Tuning a minibinder against a Rieske iron-sulfur protein

The target is a protein from Rhodopirellula that contains a Rieske [2Fe-2S] iron-sulfur domain. The sequence used here may be just one domain of it.

Target sequence: MSDSDSDPKPKRNLYPNELAEQNHSREPREDLPWHVAFDLSETDPGLAERLAANPDTESYVREALVGDRILAVIFHAGQWYAMDGICTHQGGPLAEGHVADGCVTCPWHGWQYELETGTQTTSRQPLQAVFPIRQNGTAIEVQLP

Starting binder sequence: PEERLARVLPRIRERLERQYERYRPRAEEGEDGEDGPDLYFSEEEFREALRYWEERIARYFRR

The two are predicted to dock like this:
């Protein structure tokens, strides 16, 4: 009669912030190795030069399989970014998305994430993992916790 | 190549399975989410994502 009859329906389990913040740091870690995601010398001819010459206007997005993870690797506004390539919404291919204004938009249902933080723009939750990334010569390298 | 596919594909499947288990609709919760983002990951959409990624991963290891 008392609590069981008056209990509201359980709310959907909105996952704890620590899970939503998994791998949401672009800060390099000295205890992790760097893995090559891909090498610019093996891409389209002239890509590396074009990105270097036009960092504020050129964007580039590709998918990379690094170890056993799918990543979206993105150049935008003069910086490299690495994100989980599988959209947190419903599993869409984030590397097929559109990059603009510091964000990437998944092509399946239009969920959009900030490149710096993995923050989903409408919910403001840090739902997409981000990873350390660097350019080392022509190699684009990432760390995977 | 088939050895590497056999190693990688289960990891991608596990990644999707964790997401599905975390965000799947539950019978007790009724229809949609209430106050948070819409994170529901239906079984149908999970199966579609799984098919998509299994095929895409297989292409990484084809000649």
């Amino acid at each position: 009669m008392s609590d069981s009859d008056s209990d509201p329906k359980p709310k959907r389990n909105l996952y704890p912030n620590e899970l939503a913040e998994q791998n949401h740091s672009r800060e390099p870690r000295e205890d992790l190795p760097w893995h090559v995601a891909f090498d610019l010398s093996e891409t389209d001819p002239g890509l590396a030069e074009r990105l270097a010459a036009n960092p504020d206007t050129e964007s580039y997005v590709r998918e990379a399989l690094v170890g056993d993870r799918i990543l979206a690797v993105i150049f935008h506004a003069g910086q490299w970014y690495a994100m989980d390539g599988i959209c947190t919404h419903q599993g869409g291919p984030l590397a097929e998305g559109h990059v603009a204004d510091g964000c990437v938009t998944c092509p399946w249902h239009g969920w959009q994430y900030e490149l710096e933080t993995g923050t989903q723009t409408t919910s403001r939750q840090p739902l997409q993992a981000v990873f350390p990334i660097r350019q080392n010569g022509t190699a684009i390298e990432v760390q995977l916790p | 190549p088939e050895e590497r596919l056999a190693r990688v594909l289960p990891r991608i499947r596990e990644r999707l399975e964790r997401q599905y288990e975390r965000y799947r609709p539950r019978a007790e919760e009724g229809e949609d989410g209430e106050d948070g983002p819409d994170l529901y990951f239906s079984e149908e959409e999970f199966r579609e994502a799984l098919r998509y990624w299994e095929e895409r991963i297989a292409r990484y290891f084809r000649r």

The site on the target combines strand residues, including Glu63, Leu65, Ile70 and Asp84, with several loops, notably the stretch from Gly85 to Pro93. The 63-residue binder meets it with two helices and the loop between them. All structures and outcomes here come from a structural model, so they are plausible predictions that no experiment has checked.

Each candidate is made from the best design so far. Substitutions are always in the binder, and three-letter names refer to the target unless assigned to the binder.

Problem: What happens on changing valine 8 to asparagine, arginine 11 to lysine and arginine 15 to valine in the first helix? The valine rests against Leu65 and Asp68, while the arginines form salt bridges with Asp68 and Asp84, respectively.

Solution: Predicted affinity falls sharply, and the model cannot place the binder reliably. Losing a hydrophobic contact together with the charge facing Asp84 is a plausible cause.

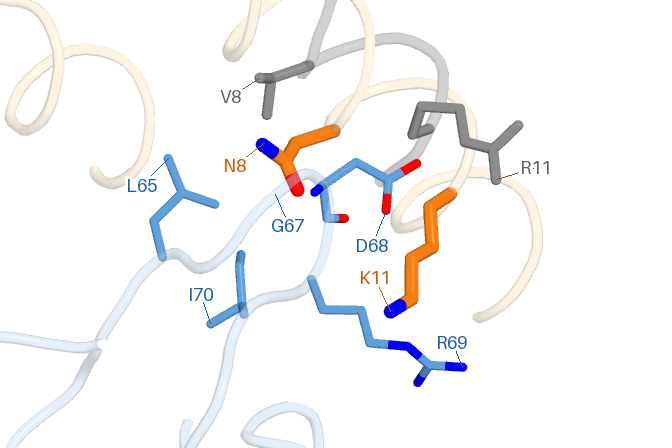
Valine 8 to asparagine and arginine 11 to lysine near Leu65 and Asp68, with old side chains gray, new ones orange and target residues blue. The close-ups each come from a single predicted structure, whose polar contacts are dashed; the text counts only contacts that most of the models share.

Problem: How about arginine 15 to leucine, aspartate 38 to asparagine and tryptophan 53 to arginine? The arginine pairs with Asp84, and the loop aspartate grazes His89 and Trp111. The tryptophan, in the second helix, lies against Glu63, Ile70, Ile86 and Pro93.

Solution: This is a far poorer predicted binder, with no dependable placement. The tryptophan's largely hydrophobic pocket probably suits a charge badly, though removing Asp84's partner may also matter.

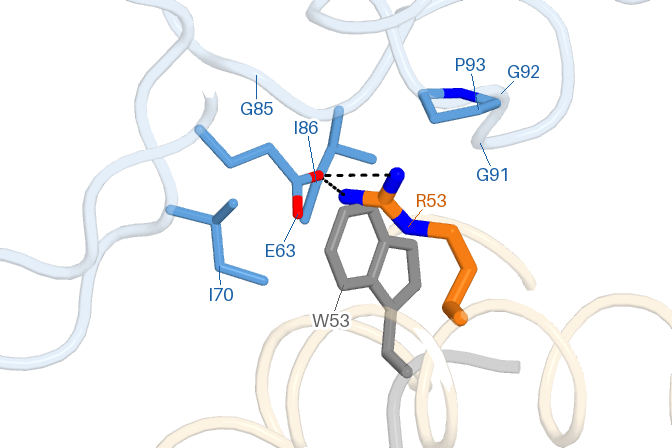
Tryptophan 53 to arginine among Glu63, Ile70, Ile86 and Pro93.

Problem: What follows from tyrosine 23 to glutamate, glutamate 28 to arginine and leucine 39 to alanine? The tyrosine touches Tyr15 and Thr88. In the loop, the leucine meets Trp111 and the glutamate has no lasting partner.

Solution: Predicted binding is weaker. The binder shifts, position 23 only brushes Tyr15, and position 39 loses contact. Giving up both pieces of nonpolar surface at once may loosen this end of the interface.

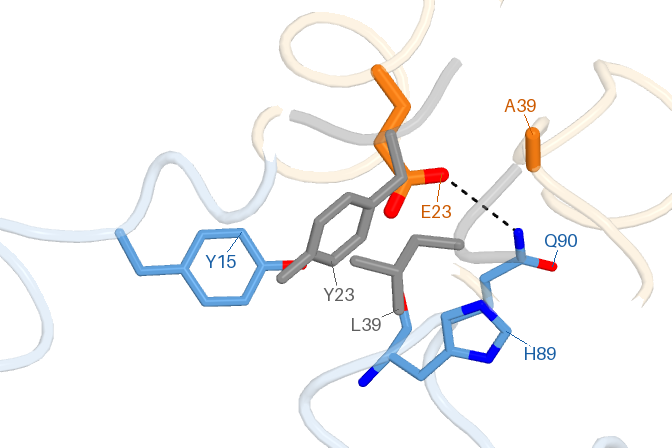
Tyrosine 23 to glutamate and leucine 39 to alanine near Tyr15, His89 and Gln90, with the old binder overlaid on the new pose.

Problem: What do arginine 15 to lysine and tyrosine 52 to phenylalanine do? The arginine pairs with Asp84 and hydrogen-bonds to the Ile86 backbone. The tyrosine, in the second helix, sits against Pro93 and Trp108.

Solution: Predicted affinity rises, and both substitutions are kept. Lysine preserves the salt bridge, phenylalanine preserves the ring contacts, and the binder's Glu29 gains a salt bridge to Arg12. A positive charge and an aromatic ring seem to be the useful features, but neither substitution can be credited alone.

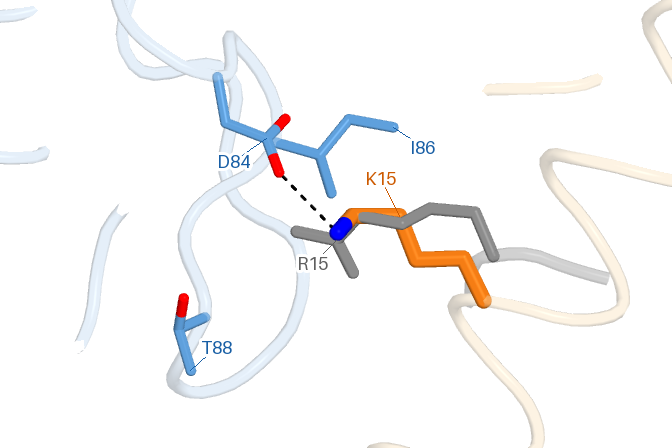
Arginine 15 to lysine beside Asp84, Ile86 and Thr88.

Problem: How does the design respond to tyrosine 23 to glutamate and tyrosine 60 to serine? The first tyrosine now hydrogen-bonds with Arg12 and Leu14. The other, late in the second helix, bonds to Glu63 and covers Leu65 and Ile70.

Solution: Predicted binding is essentially unchanged, and the candidate is set aside. Neither new residue holds a contact, but the binder shifts, bringing its Arg7 against Gly67 and Asp68 and its Val8 against Ile70. Those gains may offset the losses.

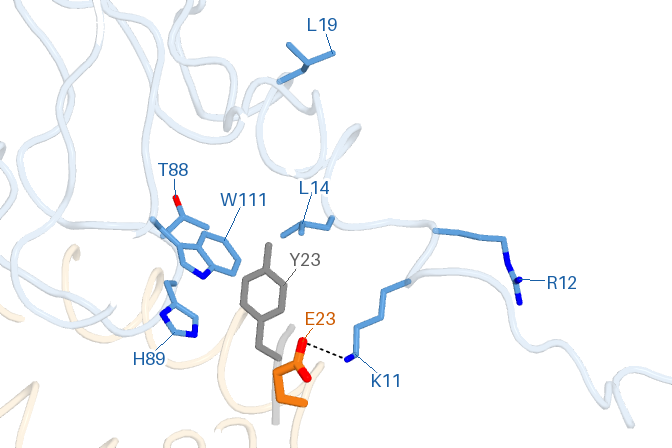
Tyrosine 23 to glutamate near Arg12, Leu14 and His89.

Problem: What about isoleucine 12 to phenylalanine, glutamate 45 to leucine and tyrosine 60 to isoleucine? The isoleucine, in the first helix, leans on Ile86, the glutamate skims Gln90 and His109, and the tyrosine contacts Glu63, Leu65 and Ile70.

Solution: The candidate scores far below the best design so far, and its position on the target is uncertain. Since the binder's Tyr60 can be lost in another combination, crowding by the new ring beside Ile86 is one suspect, though it is not tested alone.

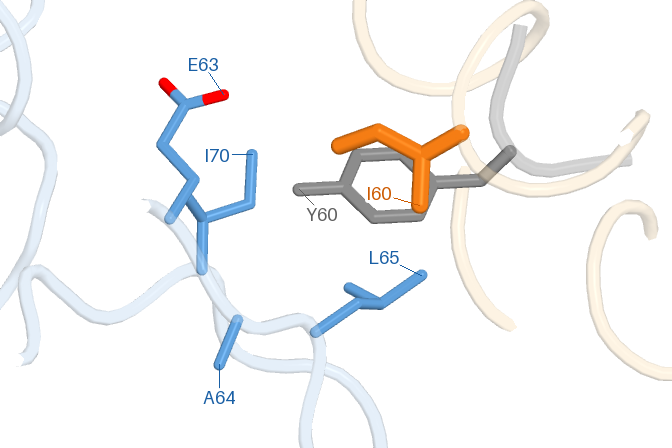
Tyrosine 60 to isoleucine beside Glu63, Leu65 and Ile70.

Problem: Where do arginine 24 to asparagine and phenylalanine 52 to isoleucine lead? The loop arginine bonds through its backbone to Arg12, and the phenylalanine spans Pro93 and Trp108.

Solution: Predicted binding is greatly reduced. Isoleucine reaches Trp108 but misses Pro93, and the asparagine has no stable contact. A flat ring probably bridges proline and tryptophan better than a branched side chain, although the loop change may share the blame.

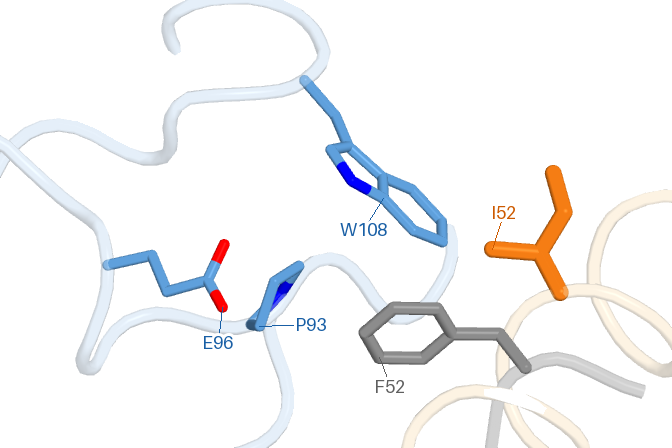
Phenylalanine 52 to isoleucine next to Pro93 and Trp108.

Problem: What comes of glutamine 19 to serine, tyrosine 23 to phenylalanine and glutamate 45 to aspartate? The glutamine, in the first helix, bonds to the backbones of Cys87 and Thr88. The tyrosine engages Arg12 and Leu14, and the glutamate skims Gln90 and His109.

Solution: Predicted binding is stronger, and all three carry forward. Serine keeps the Thr88 bond, aspartate stays marginal, and phenylalanine settles against Leu14, His89 and Trp111. Without its hydroxyl, the ring may fit these nonpolar and aromatic neighbors better. The binder's Arg7 also takes over the Asp68 salt bridge from its Arg11.

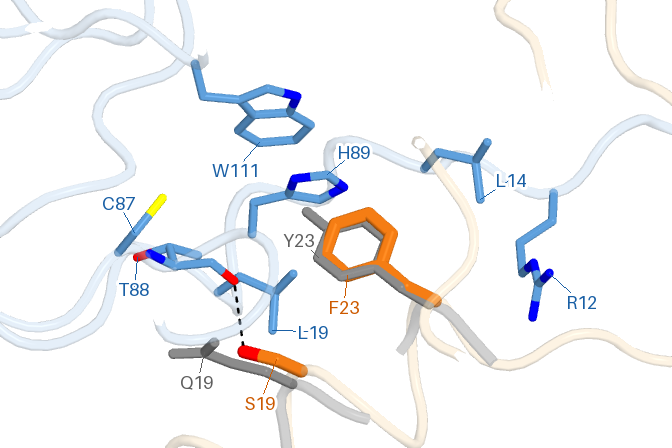
Tyrosine 23 to phenylalanine and glutamine 19 to serine near Leu14, Thr88, His89 and Trp111.

Problem: How do arginine 7 to asparagine, leucine 16 to phenylalanine and glutamate 34 to valine fare? In the first helix, the arginine pairs with Asp68 and the leucine grazes Ile86 and Gly91. The loop glutamate just reaches Lys11.

Solution: Predicted affinity falls steeply, even though phenylalanine presses on Ile86 and Gly91 and valine finds Leu14. Asp68 switches back to the binder's Arg11, and the binder's Lys15 loses its bond to the Ile86 backbone. These contacts do not readily explain so large a drop.

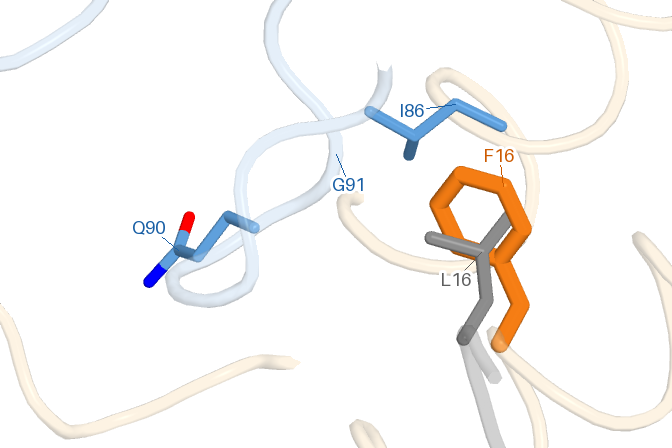
Leucine 16 to phenylalanine near Ile86, Gln90 and Gly91.

Problem: What is the effect of arginine 4 to glutamate, phenylalanine 23 to tyrosine and phenylalanine 41 to tryptophan? The arginine, early in the first helix, bonds to the Leu65 and Gly67 backbones. Position 23 contacts Leu14, His89 and Trp111, and loop position 41 rests on Gln90.

Solution: The result is a poorer predicted binder. Tryptophan retains Gln90, but glutamate disengages and tyrosine makes only glancing contacts. A glutamate side chain cannot donate arginine's hydrogen bonds, and the restored hydroxyl may displace the ring.

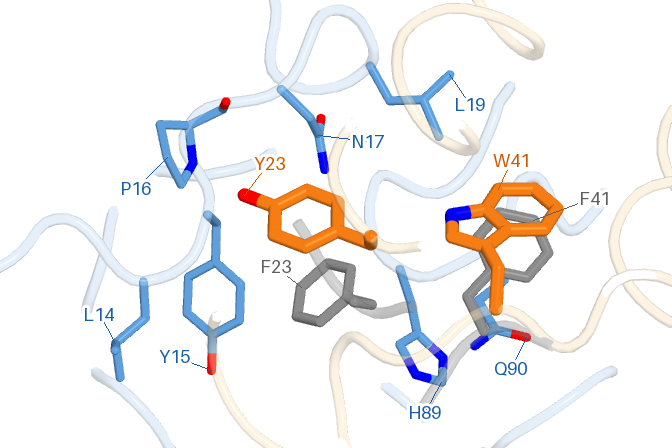
Phenylalanine 23 to tyrosine and phenylalanine 41 to tryptophan near Leu14, His89 and Gln90.

Problem: And arginine 4 to tyrosine with phenylalanine 41 to glycine? Again, the arginine holds Leu65 and Gly67 while the phenylalanine lies on Gln90.

Solution: Predicted binding is reduced. Tyrosine touches Gly67 without the backbone hydrogen bonds, and glycine hardly reaches Gln90. Either loss could count, as could the flexibility glycine adds to a loop.

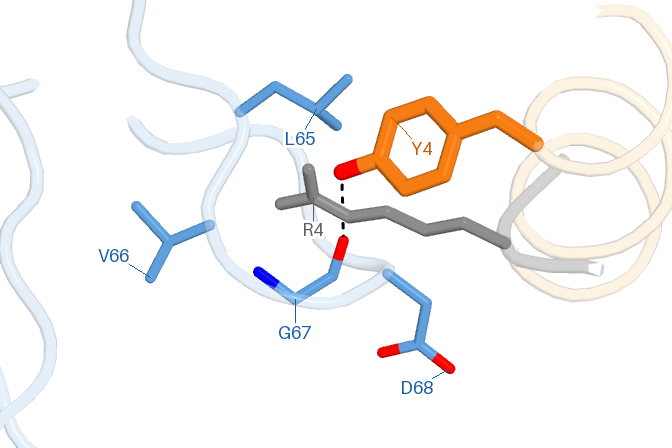
Arginine 4 to tyrosine beside Leu65, Gly67 and Asp68.

Problem: What happens with lysine 15 to arginine and arginine 22 to alanine? The lysine engages Asp84, Ile86 and Thr88. The arginine, late in the first helix, pairs with Glu18 and contacts Arg12, Pro16 and Leu19.

Solution: The candidate scores about level with the best design so far and is not kept. Position 15 holds the same partners, while alanine retains only Pro16. Either positive residue seems workable opposite Asp84, and the Glu18 salt bridge looks dispensable.

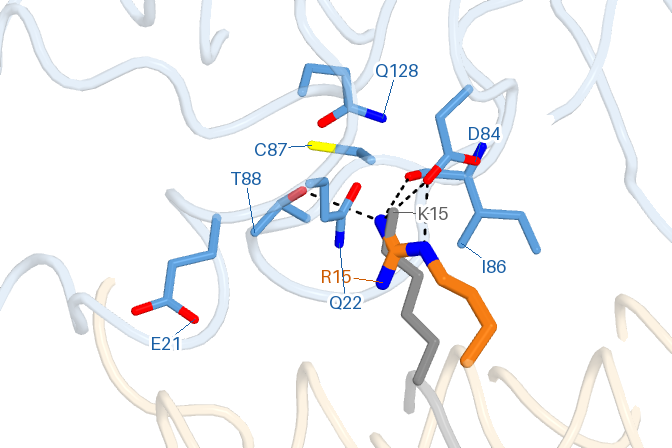
Lysine 15 to arginine near Asp84, Ile86 and Thr88.

Problem: What do arginine 11 to glutamate and arginine 26 to glutamate bring? These helix and loop residues lie against Arg69 and Arg12, respectively, each close to a like charge.

Solution: Predicted affinity falls. Neither glutamate forms a salt bridge: the first loses contact and the second only brushes Arg12. The long arginines may offer packing that outweighs the repulsion, and an acid at position 11 may sit poorly near Asp68.

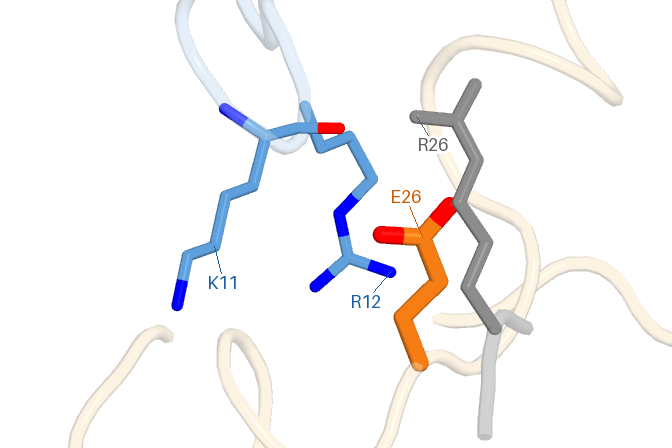
Arginine 26 to glutamate beside Lys11 and Arg12.

Problem: How about arginine 22 to alanine, phenylalanine 23 to methionine and tyrosine 40 to arginine? The arginine pairs with Glu18, and the phenylalanine meets Leu14, His89 and Trp111. The loop tyrosine touches Leu14 and bonds through its backbone to Gln90.

Solution: Predicted binding is about the same, so nothing carries forward. Alanine touches Pro16 and Leu19, methionine meets Tyr15 and His89, and the backbone bond to Gln90 survives. Methionine appears to be a passable hydrophobic stand-in for the ring.

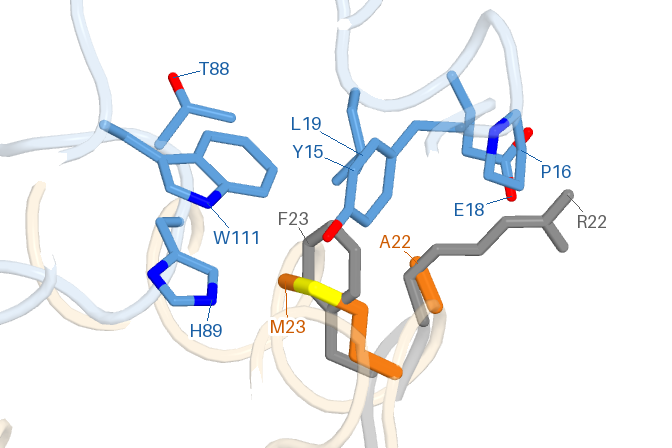
Arginine 22 to alanine and phenylalanine 23 to methionine near Tyr15, Pro16, Leu19 and His89.

Problem: What follows from proline 10 to arginine, arginine 22 to glutamate and tyrosine 40 to arginine? The proline sits in the first helix without a steady partner, the arginine pairs with Glu18, and the tyrosine contacts Leu14 and Gln90.

Solution: Predicted binding is improved, and all three are kept. Despite lying near Glu18, the glutamate hydrogen-bonds to the side chain and backbone of Asn17 and rests on Tyr15 and Pro16. The new arginines make little or no contact. The Asn17 bonds may help, and removing proline may steady the helix, but the effects cannot be separated.

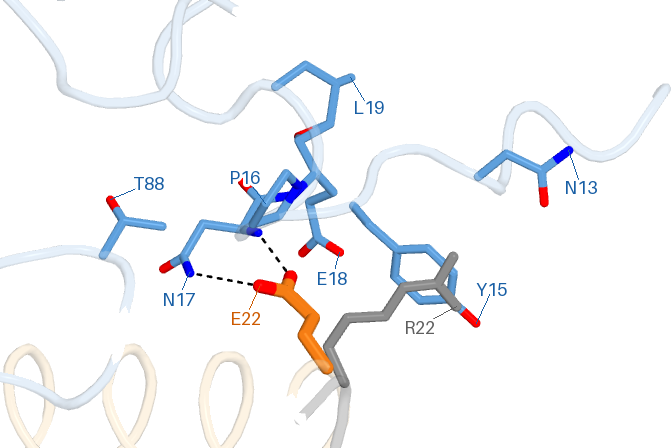
Arginine 22 to glutamate among Tyr15, Pro16, Asn17 and Glu18.

Problem: What comes of arginine 4 to phenylalanine, arginine 7 to lysine and tryptophan 53 to valine? Both arginines now pair with Asp68. The tryptophan contacts Glu63, Ile70, Ile86 and Pro93 and bonds to the Gly91 backbone.

Solution: Predicted binding is much weaker. Positions 4 and 7 still touch Asp68 but lose their salt bridges, and valine reaches only Gly91. An underfilled pocket is a likely contributor, alongside the lost charge pairs.

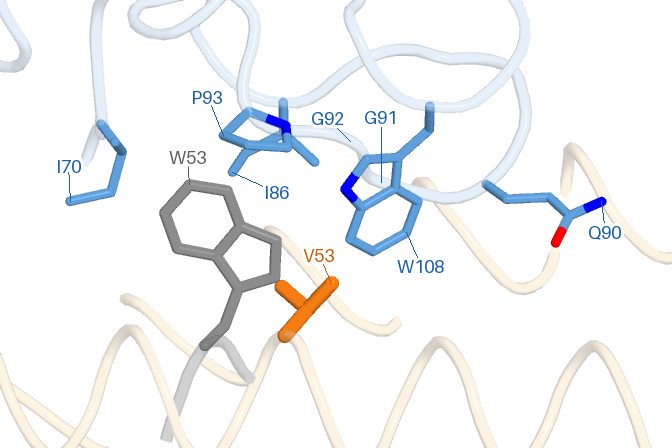
Tryptophan 53 to valine near Ile70, Ile86, Gly91 and Pro93.

The best design overall is the one that adds proline 10 to arginine, arginine 22 to glutamate and tyrosine 40 to arginine. It inherits the binder's Lys15, Ser19, Phe23, Asp45 and Phe52 from earlier candidates. It is a far better predicted binder than the start, with a confidently modelled interface.

Final binder sequence: PEERLARVLRRIREKLERSYEEFRPRAEEGEDGEDGPDLRFSEEDFREALRFWEERIARYFRR

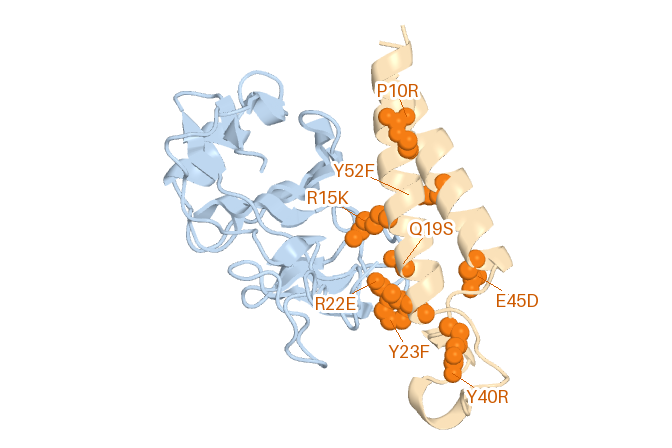
The whole final complex, with the target pale blue, the binder pale orange and side chains that differ from the start as orange spheres.

Most of these lessons rest on grouped substitutions, so they remain inferences. On the binder's second helix, the predictions favor aromatic rings: tryptophan at 53 among Ile70, Ile86 and Pro93, and phenylalanine at 52 across Pro93 and Trp108. Arginine at 56 pairs with Glu63 and Glu96, though it is never varied.

On the first helix, they favor arginines at 4 and 7 near Asp68, a positive charge at 15 for Asp84, hydrogen-bonding side chains at 19 and 22 for Thr88 and Asn17, and a hydrophobic residue at 23 against His89. They disfavor combinations that strip the rings from 41, 52 or 53, make 15 nonpolar, put acids at 4 or 11, or add bulk at 12 or 16 beside Ile86.